# Fitting a nanobody to a patch of charged and nonpolar side chains

The site posed a problem of mixed chemistry. Its helices and loops set nonpolar side chains, which favor burial, among charged ones, which are costly to strip of water. It belonged to a branched-chain amino acid transport system permease protein from Hyphomicrobiales, and the binder was a nanobody.

The target sequence, possibly a single domain: MLPLEYDRSEDRDIIVRDRFDGFRREYLRTLVNPEVIEEHRQSALGQHSEKLERLLIYFRQRPLEQRYAVRAIEPFRRYQVVRLSGRRGVPPRLVDGAIYTSANDARHGLFLRCIRDLLET

The starting nanobody: EVQLVESGGGLVQAGGSLRLSCAASGFTSSFDLVGWYRQAPGKQRVVVASILDNGNALYANSVKGRFTISRDNAKNTVYLQMNSLKPEDTAVYYCARSQIVNGKYITSWGQGTQVTVSS

Co-folded model of the target and the binder:
């Protein structure tokens, strides 16, 4: 269902019509700035600014075949970033050979991949 | 071993311009992000501009329209063109490069270059 016209200043700036994903991506690109990236680096799991939270929500809402995930190879010690297949019975695939030594580093690496994808599409 | 060398700082009158350079070497495996940061006396270090390896530039609101970040991949150098400088831009400017090296997310910092803007 297309959202009706709501006049909330901050929400108006981020309202994206669900059936027009291209317009949503264009708006979200305007939220990407050095402060948002540094915020995520410092506190990947903390309370986030509204701008960072909108980006994270968008990345979590992508179709399964467009999502990345953090996979623990050895909990608390070794992590990877993988790409989900979106197909039943098909395992995730490794996106590169990077092994992270903390979950927060892996989460930030995942975030940067999502940012790159957003800016390139 | 990644080393970063900043240059181009100095004393300038308000309204003037400076161009900072950050020469970097080292390997890149899966990601390459360079940011310019500044630290004014008694304040915390903050990011003012970043550039991704695909050339997309990002700016803090305080410097939008006045600062331009760019990269020359052939020279492994990132630049910060600073125009319309104000006294509040006075700070030590650092470049930082974040890469994935041997599976670790590593940020390397330069030693800093002083920018002083007089009124």
């Amino acid at each position: 269902m297309l959202p009706l016209e709501y006049d909330r200043s901050e929400d108006r700036d981020i309202i994206v019509r669900d059936r027009f994903d291209g317009f949503r991506r264009e708006y979200l690109r305007t939220l990407v700035n050095p402060e948002v990236i540094e915020e995520h680096r410092q506190s990947a799991l903390g309370q986030h600014s509204e701008k960072l939270e909108r980006l994270l929500i968008y990345f979590r809402q992508r179709p399964l075949e467009q999502r990345y995930a953090v996979r623990a190879i050895e909990p608390f010690r070794r992590y990877q970033v993988v790409r989900l297949s979106g197909r039943r019975g098909v395992p995730p695939r490794l996106v590169d050979g990077a092994i992270y030594t903390s979950a927060n580093d892996a989460r930030h690496g995942l975030f940067l991949r999502c940012i790159r994808d957003l800016l390139e599409t | 071993e990644v080393q970063l060398v900043e240059s181009g700082g100095g004393l300038v009158q308000a309204g003037g311009s400076l161009r900072l350079s950050c020469a970097a070497s080292g390997f890149t495996s899966s990601f390459d992000l360079v940011g310019w940061y500044r630290q004014a006396p008694g304040k915390q270090r903050v990011v003012v501009a970043s550039i991704l390896d695909n050339g997309n530039a990002l700016y803090a609101n305080s410097v939008k329209g006045r600062f331009t970040i760019s990269r020359d991949n052939a020279k492994n150098t990132v630049y910060l063109q600073m125009n319309s400088l104000k006294p509040e831009d006075t700070a030590v400017y650092y470049c930082a490069r974040s890469q994935i090296v041997n599976g670790k997310y590593i940020t390397s910092w330069g030693q800093g270059t002083q920018v002083t803007v007089s009124s």

Every structure here, and every gain, loss or tie, was estimated by computation rather than measured. Numbering ran sequentially along each chain, without an antibody scheme.

At the start, binder Tyr37, Val47, Ser50 and Leu58 met the target between Val32 and Glu38. Binder Phe31, Asp53, Asn56 and Tyr105 faced the helical stretch from His108 to Leu119, and binder Ile100 lay against a target loop. Each design was made from the best one so far, the parent sequence.

## D53N

Binder Asp53, in CDR2, formed a salt bridge with target Arg116 and was changed to asparagine. The predicted effect of D53N on binding was negative, so the parent sequence stayed.

The variant could not be placed reliably on the target. Asparagine has nearly the same shape but no charge, which suggested that the attraction to Arg116 mattered.

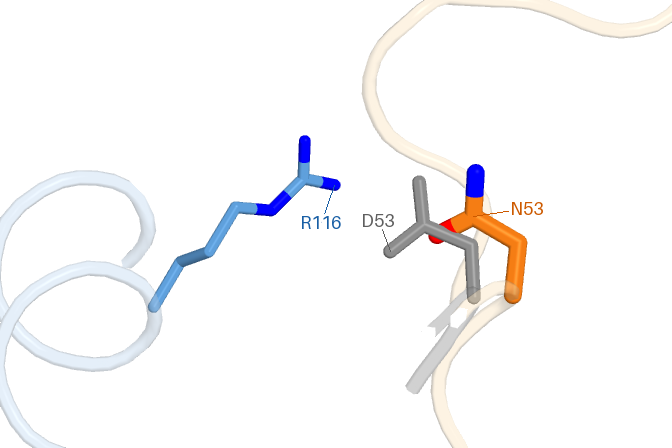
D53N beside target Arg116, with the variant laid onto the earlier pose, the old side chain gray, the new one orange and the target blue. Here and below, any dashes link polar atoms that lie close in one sampled model; only those that persist from model to model count as bonds in the text.

## S50W

Ser50, also in CDR2, rested against target Pro34 and became tryptophan. With S50W applied, modelled binding was reduced, and the mutation was dropped.

No trustworthy arrangement of the complex emerged. The large indole ring probably needed more room than this spot offered.

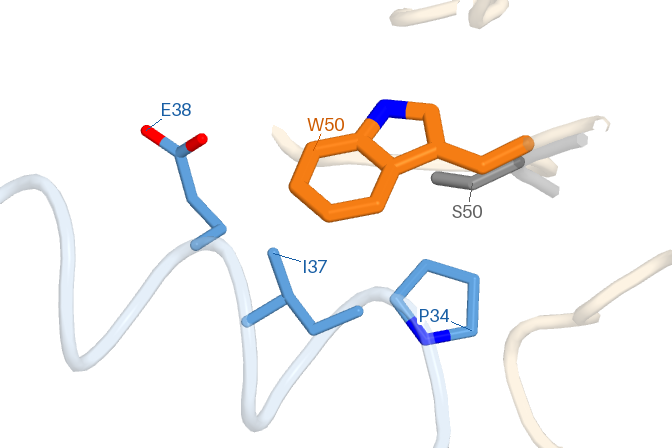
S50W with target Pro34, Ile37 and Glu38.

## Y105E

In CDR3, glutamate replaced Tyr105, which lay against target His108 and Leu112. Checked in silico, Y105E looked like a downgrade, and tyrosine stayed.

The binding geometry was uncertain. Plausibly, the mutation removed a broad packing surface while bringing a charge toward a nonpolar leucine.

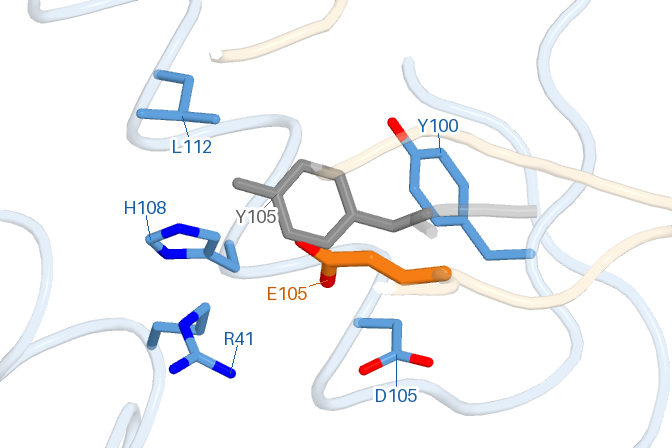
Y105E with target Arg41, Tyr100, Asp105, His108 and Leu112.

## S50R

This design put arginine in place of binder Ser50, the neighbor of target Pro34. S50R was predicted to be unfavorable for binding and was set aside.

Again the complex was too uncertain to read contacts from. Arginine and tryptophan differ in chemistry but share bulk, so crowding was the simplest explanation for both.

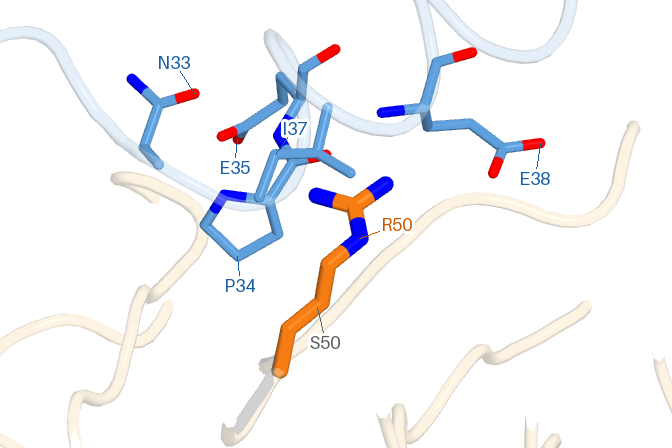
S50R laid onto the earlier pose, with target Asn33, Pro34, Glu35, Ile37 and Glu38.

## L52E

Leu52 in CDR2, which only grazed target Ile115 and Leu119, became glutamate. The computed effect of L52E on binding was negative, and leucine was retained.

The nanobody found no dependable placement. Even light contact with those nonpolar residues may have made this a poor home for a carboxylate, which needs water or a polar partner.

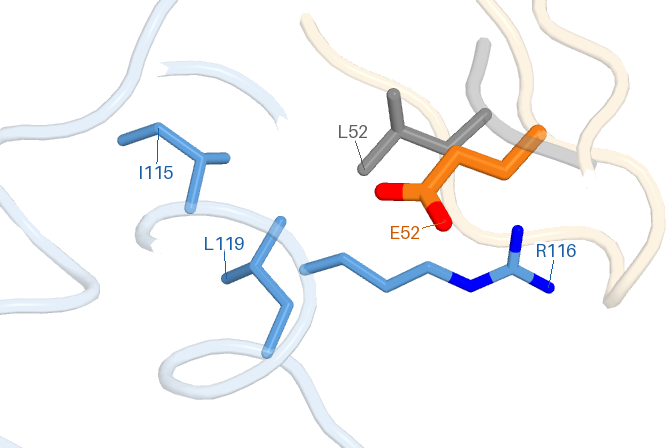
L52E with target Ile115, Arg116 and Leu119.

## T107L

Thr107 in CDR3 had no consistent contact with the target and was changed to leucine. With T107L applied, predicted binding was greatly enhanced, and this design became the parent sequence.

Leu107 lay against target Arg41, and binder Tyr37 added packing against its hydrogen-bond partner, target Glu38. Arginine carries its charge at the end of a hydrocarbon stalk, and the longer leucine probably reached surface that threonine could not.

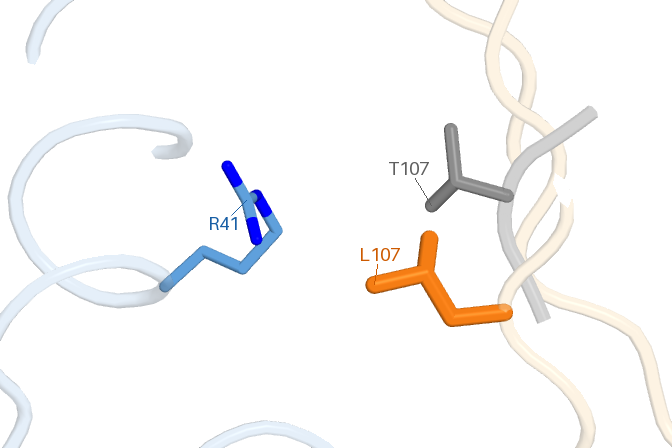
T107L with target Arg41.

## S30R

In CDR1, arginine replaced Ser30, which brushed target Arg116. Checked in silico, S30R looked like a wash and was not kept.

Arg30 came close to target Arg113, another positive charge. A flexible side chain in water may have tolerated that repulsion, but it found no evident partner.

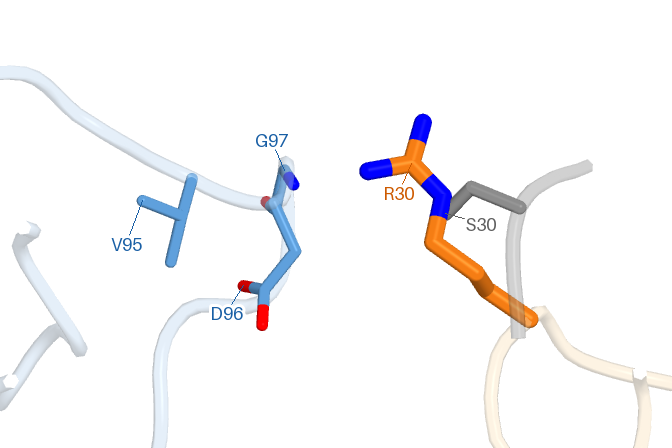
S30R with target Val95, Asp96 and Gly97.

## D32L

Binder Asp32, a CDR1 residue without a lasting target contact, became leucine. D32L was predicted to be favorable for binding and joined T107L in the parent sequence.

Leu32 settled against target Leu112. Binder Tyr105 also shifted, leaving target Tyr100 for packing with Arg41 and a backbone hydrogen bond to Asp105. The likely gain came from covering a nonpolar residue with another in place of a charge, though the shift may have contributed.

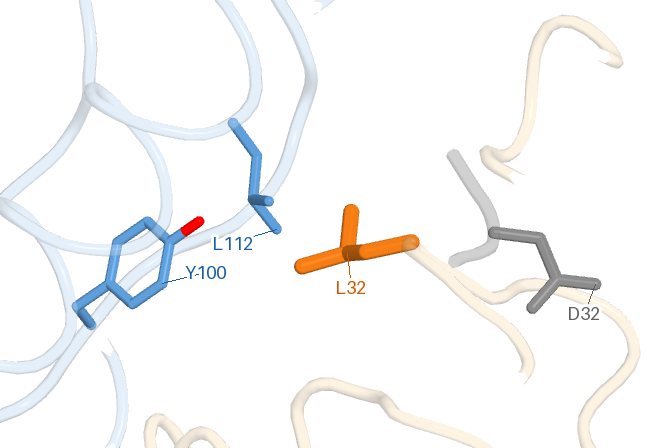
D32L with target Tyr100 and Leu112.

## G103R

Gly103 in CDR3 hydrogen-bonded through its backbone to target Thr101 and was changed to arginine. The modelled effect of G103R on binding was positive, and it too was carried forward.

Arg103 and binder Tyr105 now both paired backbone to backbone with target Ile99. Tyr105 gave up its Arg41 packing and its hydrogen bond to Asp105. Binder Ile100 traded target Tyr100 for Ala98, and binder Val47 reached target Glu38. Replacing a flexible glycine may have favored a different alignment of CDR3 along the target loop.

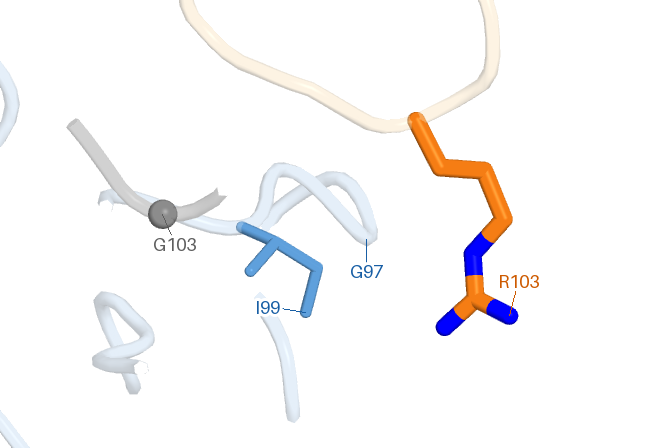
G103R with target Gly97 and Ile99, the old binder laid onto the new pose.

## R103Q

Glutamine then replaced binder Arg103, whose backbone was bonded to target Ile99. With R103Q applied, binding was predicted to be maintained, and the parent sequence kept arginine.

Gln103 made the same backbone hydrogen bond. The positive charge therefore seemed dispensable, consistent with a benefit that came through the main chain.

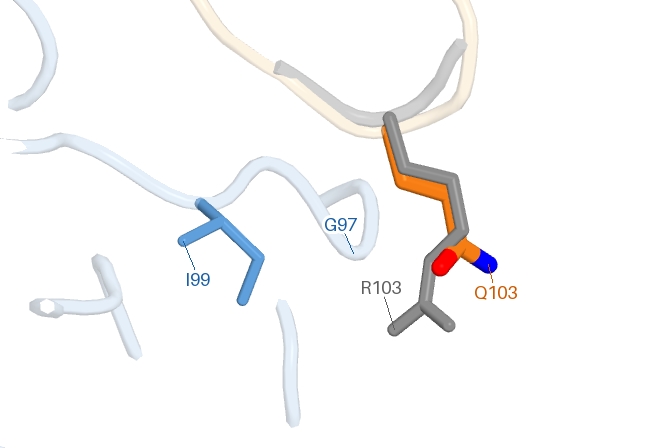
R103Q with target Gly97 and Ile99.

## Y105I

By now binder Tyr105 lay against target Tyr100 and Asp105 while pairing with the Ile99 backbone. This design made it isoleucine. Checked in silico, Y105I looked like a severe downgrade and was discarded.

Ile105 kept the backbone bond and touched target Ala98 and Tyr100, but no longer Asp105. Binder Asp53 also lost its packing against Arg116. With both glutamate and isoleucine falling short, the position appeared to need something of tyrosine's reach and flat ring.

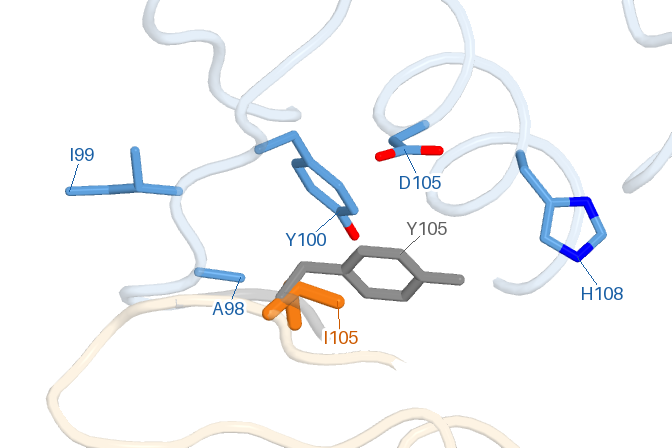
Y105I with target Ala98, Ile99, Tyr100, Asp105 and His108.

## L32D

Binder Leu32, in contact with target Leu112, was returned to aspartate. L32D was computed to be strongly unfavorable for binding, so leucine stayed.

Asp32 merely skimmed target Arg116. Packing also vanished between binder Val47 and target Glu38, Ser50 and Pro34, and Asp53 and Arg116. Such scattered losses suggested that the leucine pair helped seat the whole nanobody.

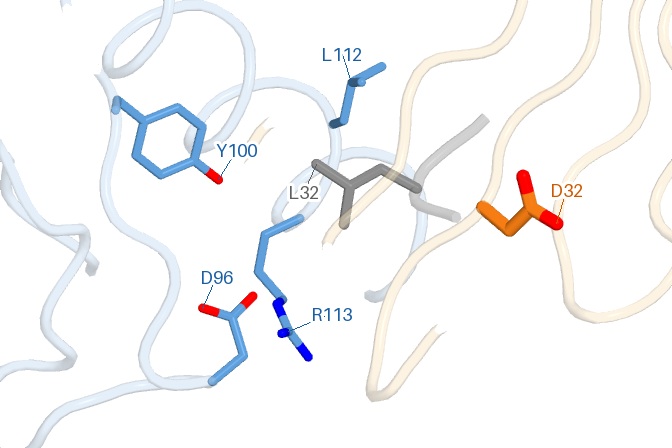
L32D with target Asp96, Tyr100, Leu112 and Arg113.

## N56S

Asn56 in CDR2, which leaned on target Leu119, was shortened to serine. The predicted effect of N56S on binding was neutral, and the parent sequence was unchanged.

Ser56 hardly reached Leu119, and binder Asp53 lost its packing against Arg116. Apparently neither packing contact contributed much.

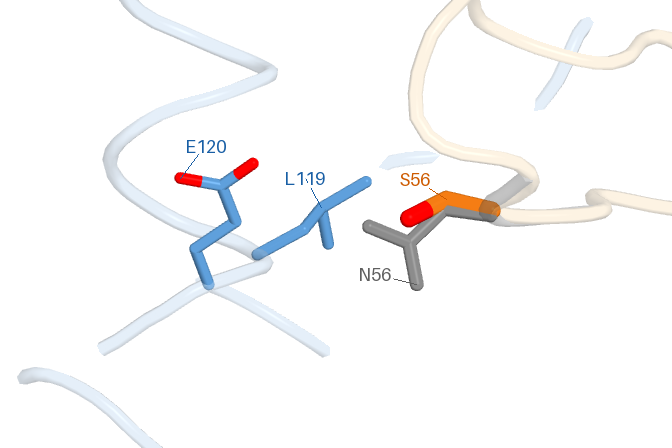
N56S with target Leu119 and Glu120.

## D53S

Serine replaced binder Asp53, which both lay against target Arg116 and formed a salt bridge with it. With D53S applied, expected binding was sharply reduced, and aspartate stayed.

The variant had no reliable position on the target. Both uncharged replacements had now fared worse, whereas N56S had shed the packing at no evident cost. That pointed to the salt bridge as the important part.

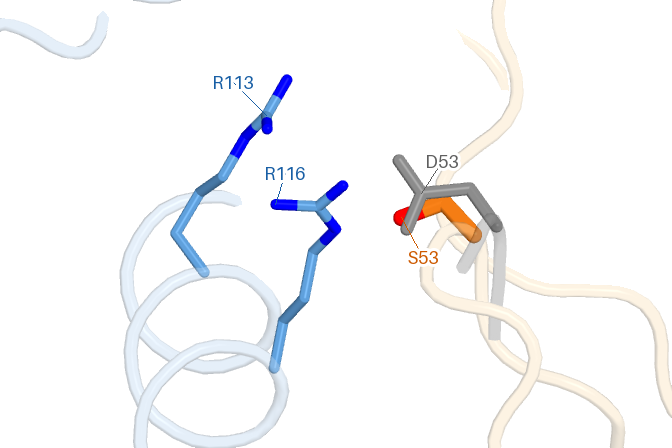
D53S laid onto the earlier pose, with target Arg113 and Arg116.

## N54S

Asn54 in CDR2 touched target Arg116 and hydrogen-bonded to Glu120, and this design made it serine. Checked in silico, N54S looked about even with the parent sequence and was not adopted.

Ser54 preserved both interactions, so a small hydroxyl side chain could apparently stand in for the amide.

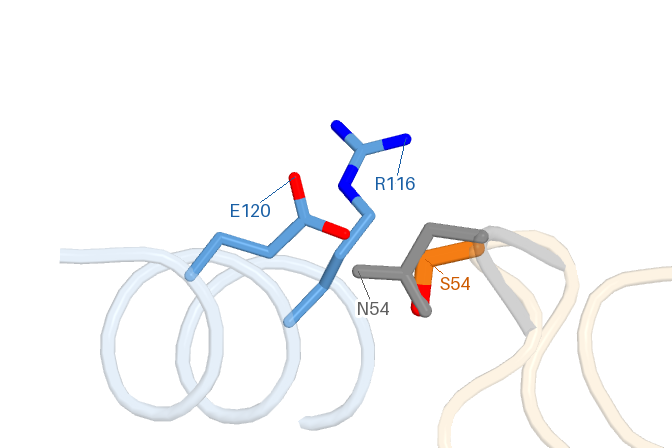
N54S with target Arg116 and Glu120.

## Y59F

Tyr59 in CDR2, in faint contact with target Asn33 and Pro34, became phenylalanine. Y59F was predicted to be neutral for binding, and tyrosine was retained.

Phe59 still grazed Pro34, while binder Asp53 again lost its packing against Arg116. The tyrosine hydroxyl probably did little at this margin of the interface.

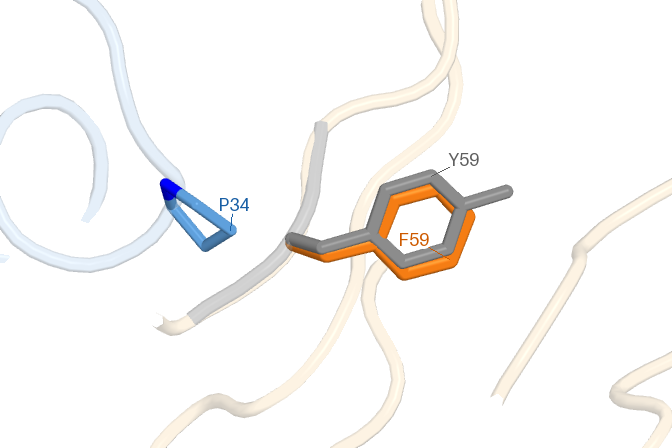
Y59F with target Pro34.

## N54T

Threonine replaced binder Asn54, which rested on target Arg116 and hydrogen-bonded to Glu120. The computed effect of N54T on binding was neutral, and the parent sequence stood.

Thr54 touched both residues without the hydrogen bond, and the packing of binder Asp53 against Arg116 dropped away. Together with N54S, this suggested a tolerant position where the bond to Glu120 was optional.

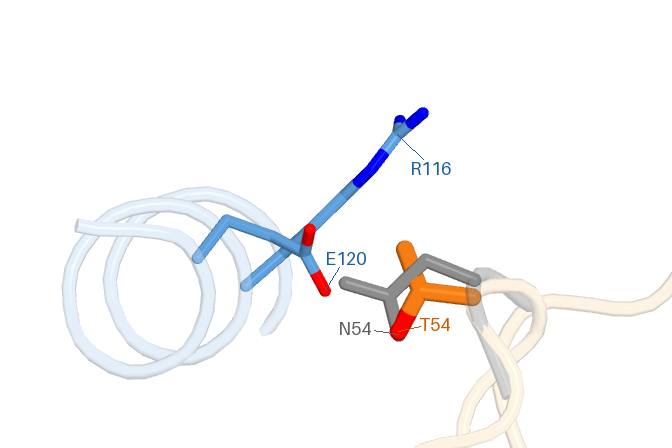
N54T with target Arg116 and Glu120.

## T107L, D32L and G103R together

The best design carried these three mutations and was predicted to bind far better than the start, with a confidently modelled interface.

Its sequence: EVQLVESGGGLVQAGGSLRLSCAASGFTSSFLLVGWYRQAPGKQRVVVASILDNGNALYANSVKGRFTISRDNAKNTVYLQMNSLKPEDTAVYYCARSQIVNRKYILSWGQGTQVTVSS

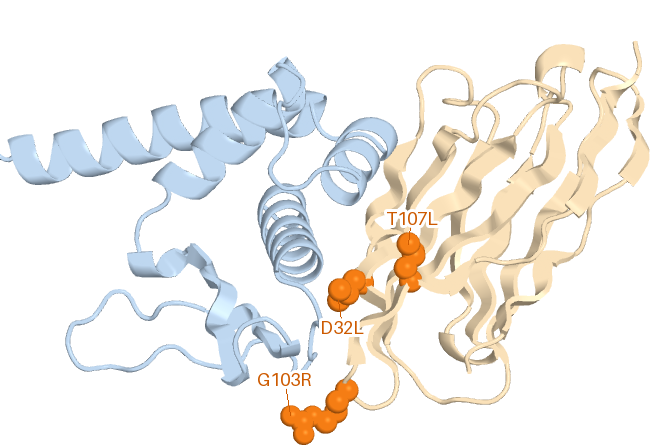
The whole final complex, with the target pale blue, the binder pale orange and the side chains changed by D32L, G103R and T107L as orange spheres.

The predictions favored nonpolar side chains at binder positions 32 and 107, where leucines met target Leu112 and Arg41. They favored a negative charge at 53, opposite target Arg116, and tyrosine at 105, against target Tyr100 and Asp105. At 103, arginine and glutamine served alike, both pairing with the backbone of target Ile99. Binder Tyr37, Val47 and Leu58 covered the target region around Pro34 and Glu38, though they were never varied. Binder positions 30, 54, 56 and 59 accepted the mutations tried without benefit.

The changes to avoid, by these predictions, were bulk at binder position 50, acidic side chains at 32, 52 or 105, isoleucine in place of the ring at 105, and loss of the charge at 53.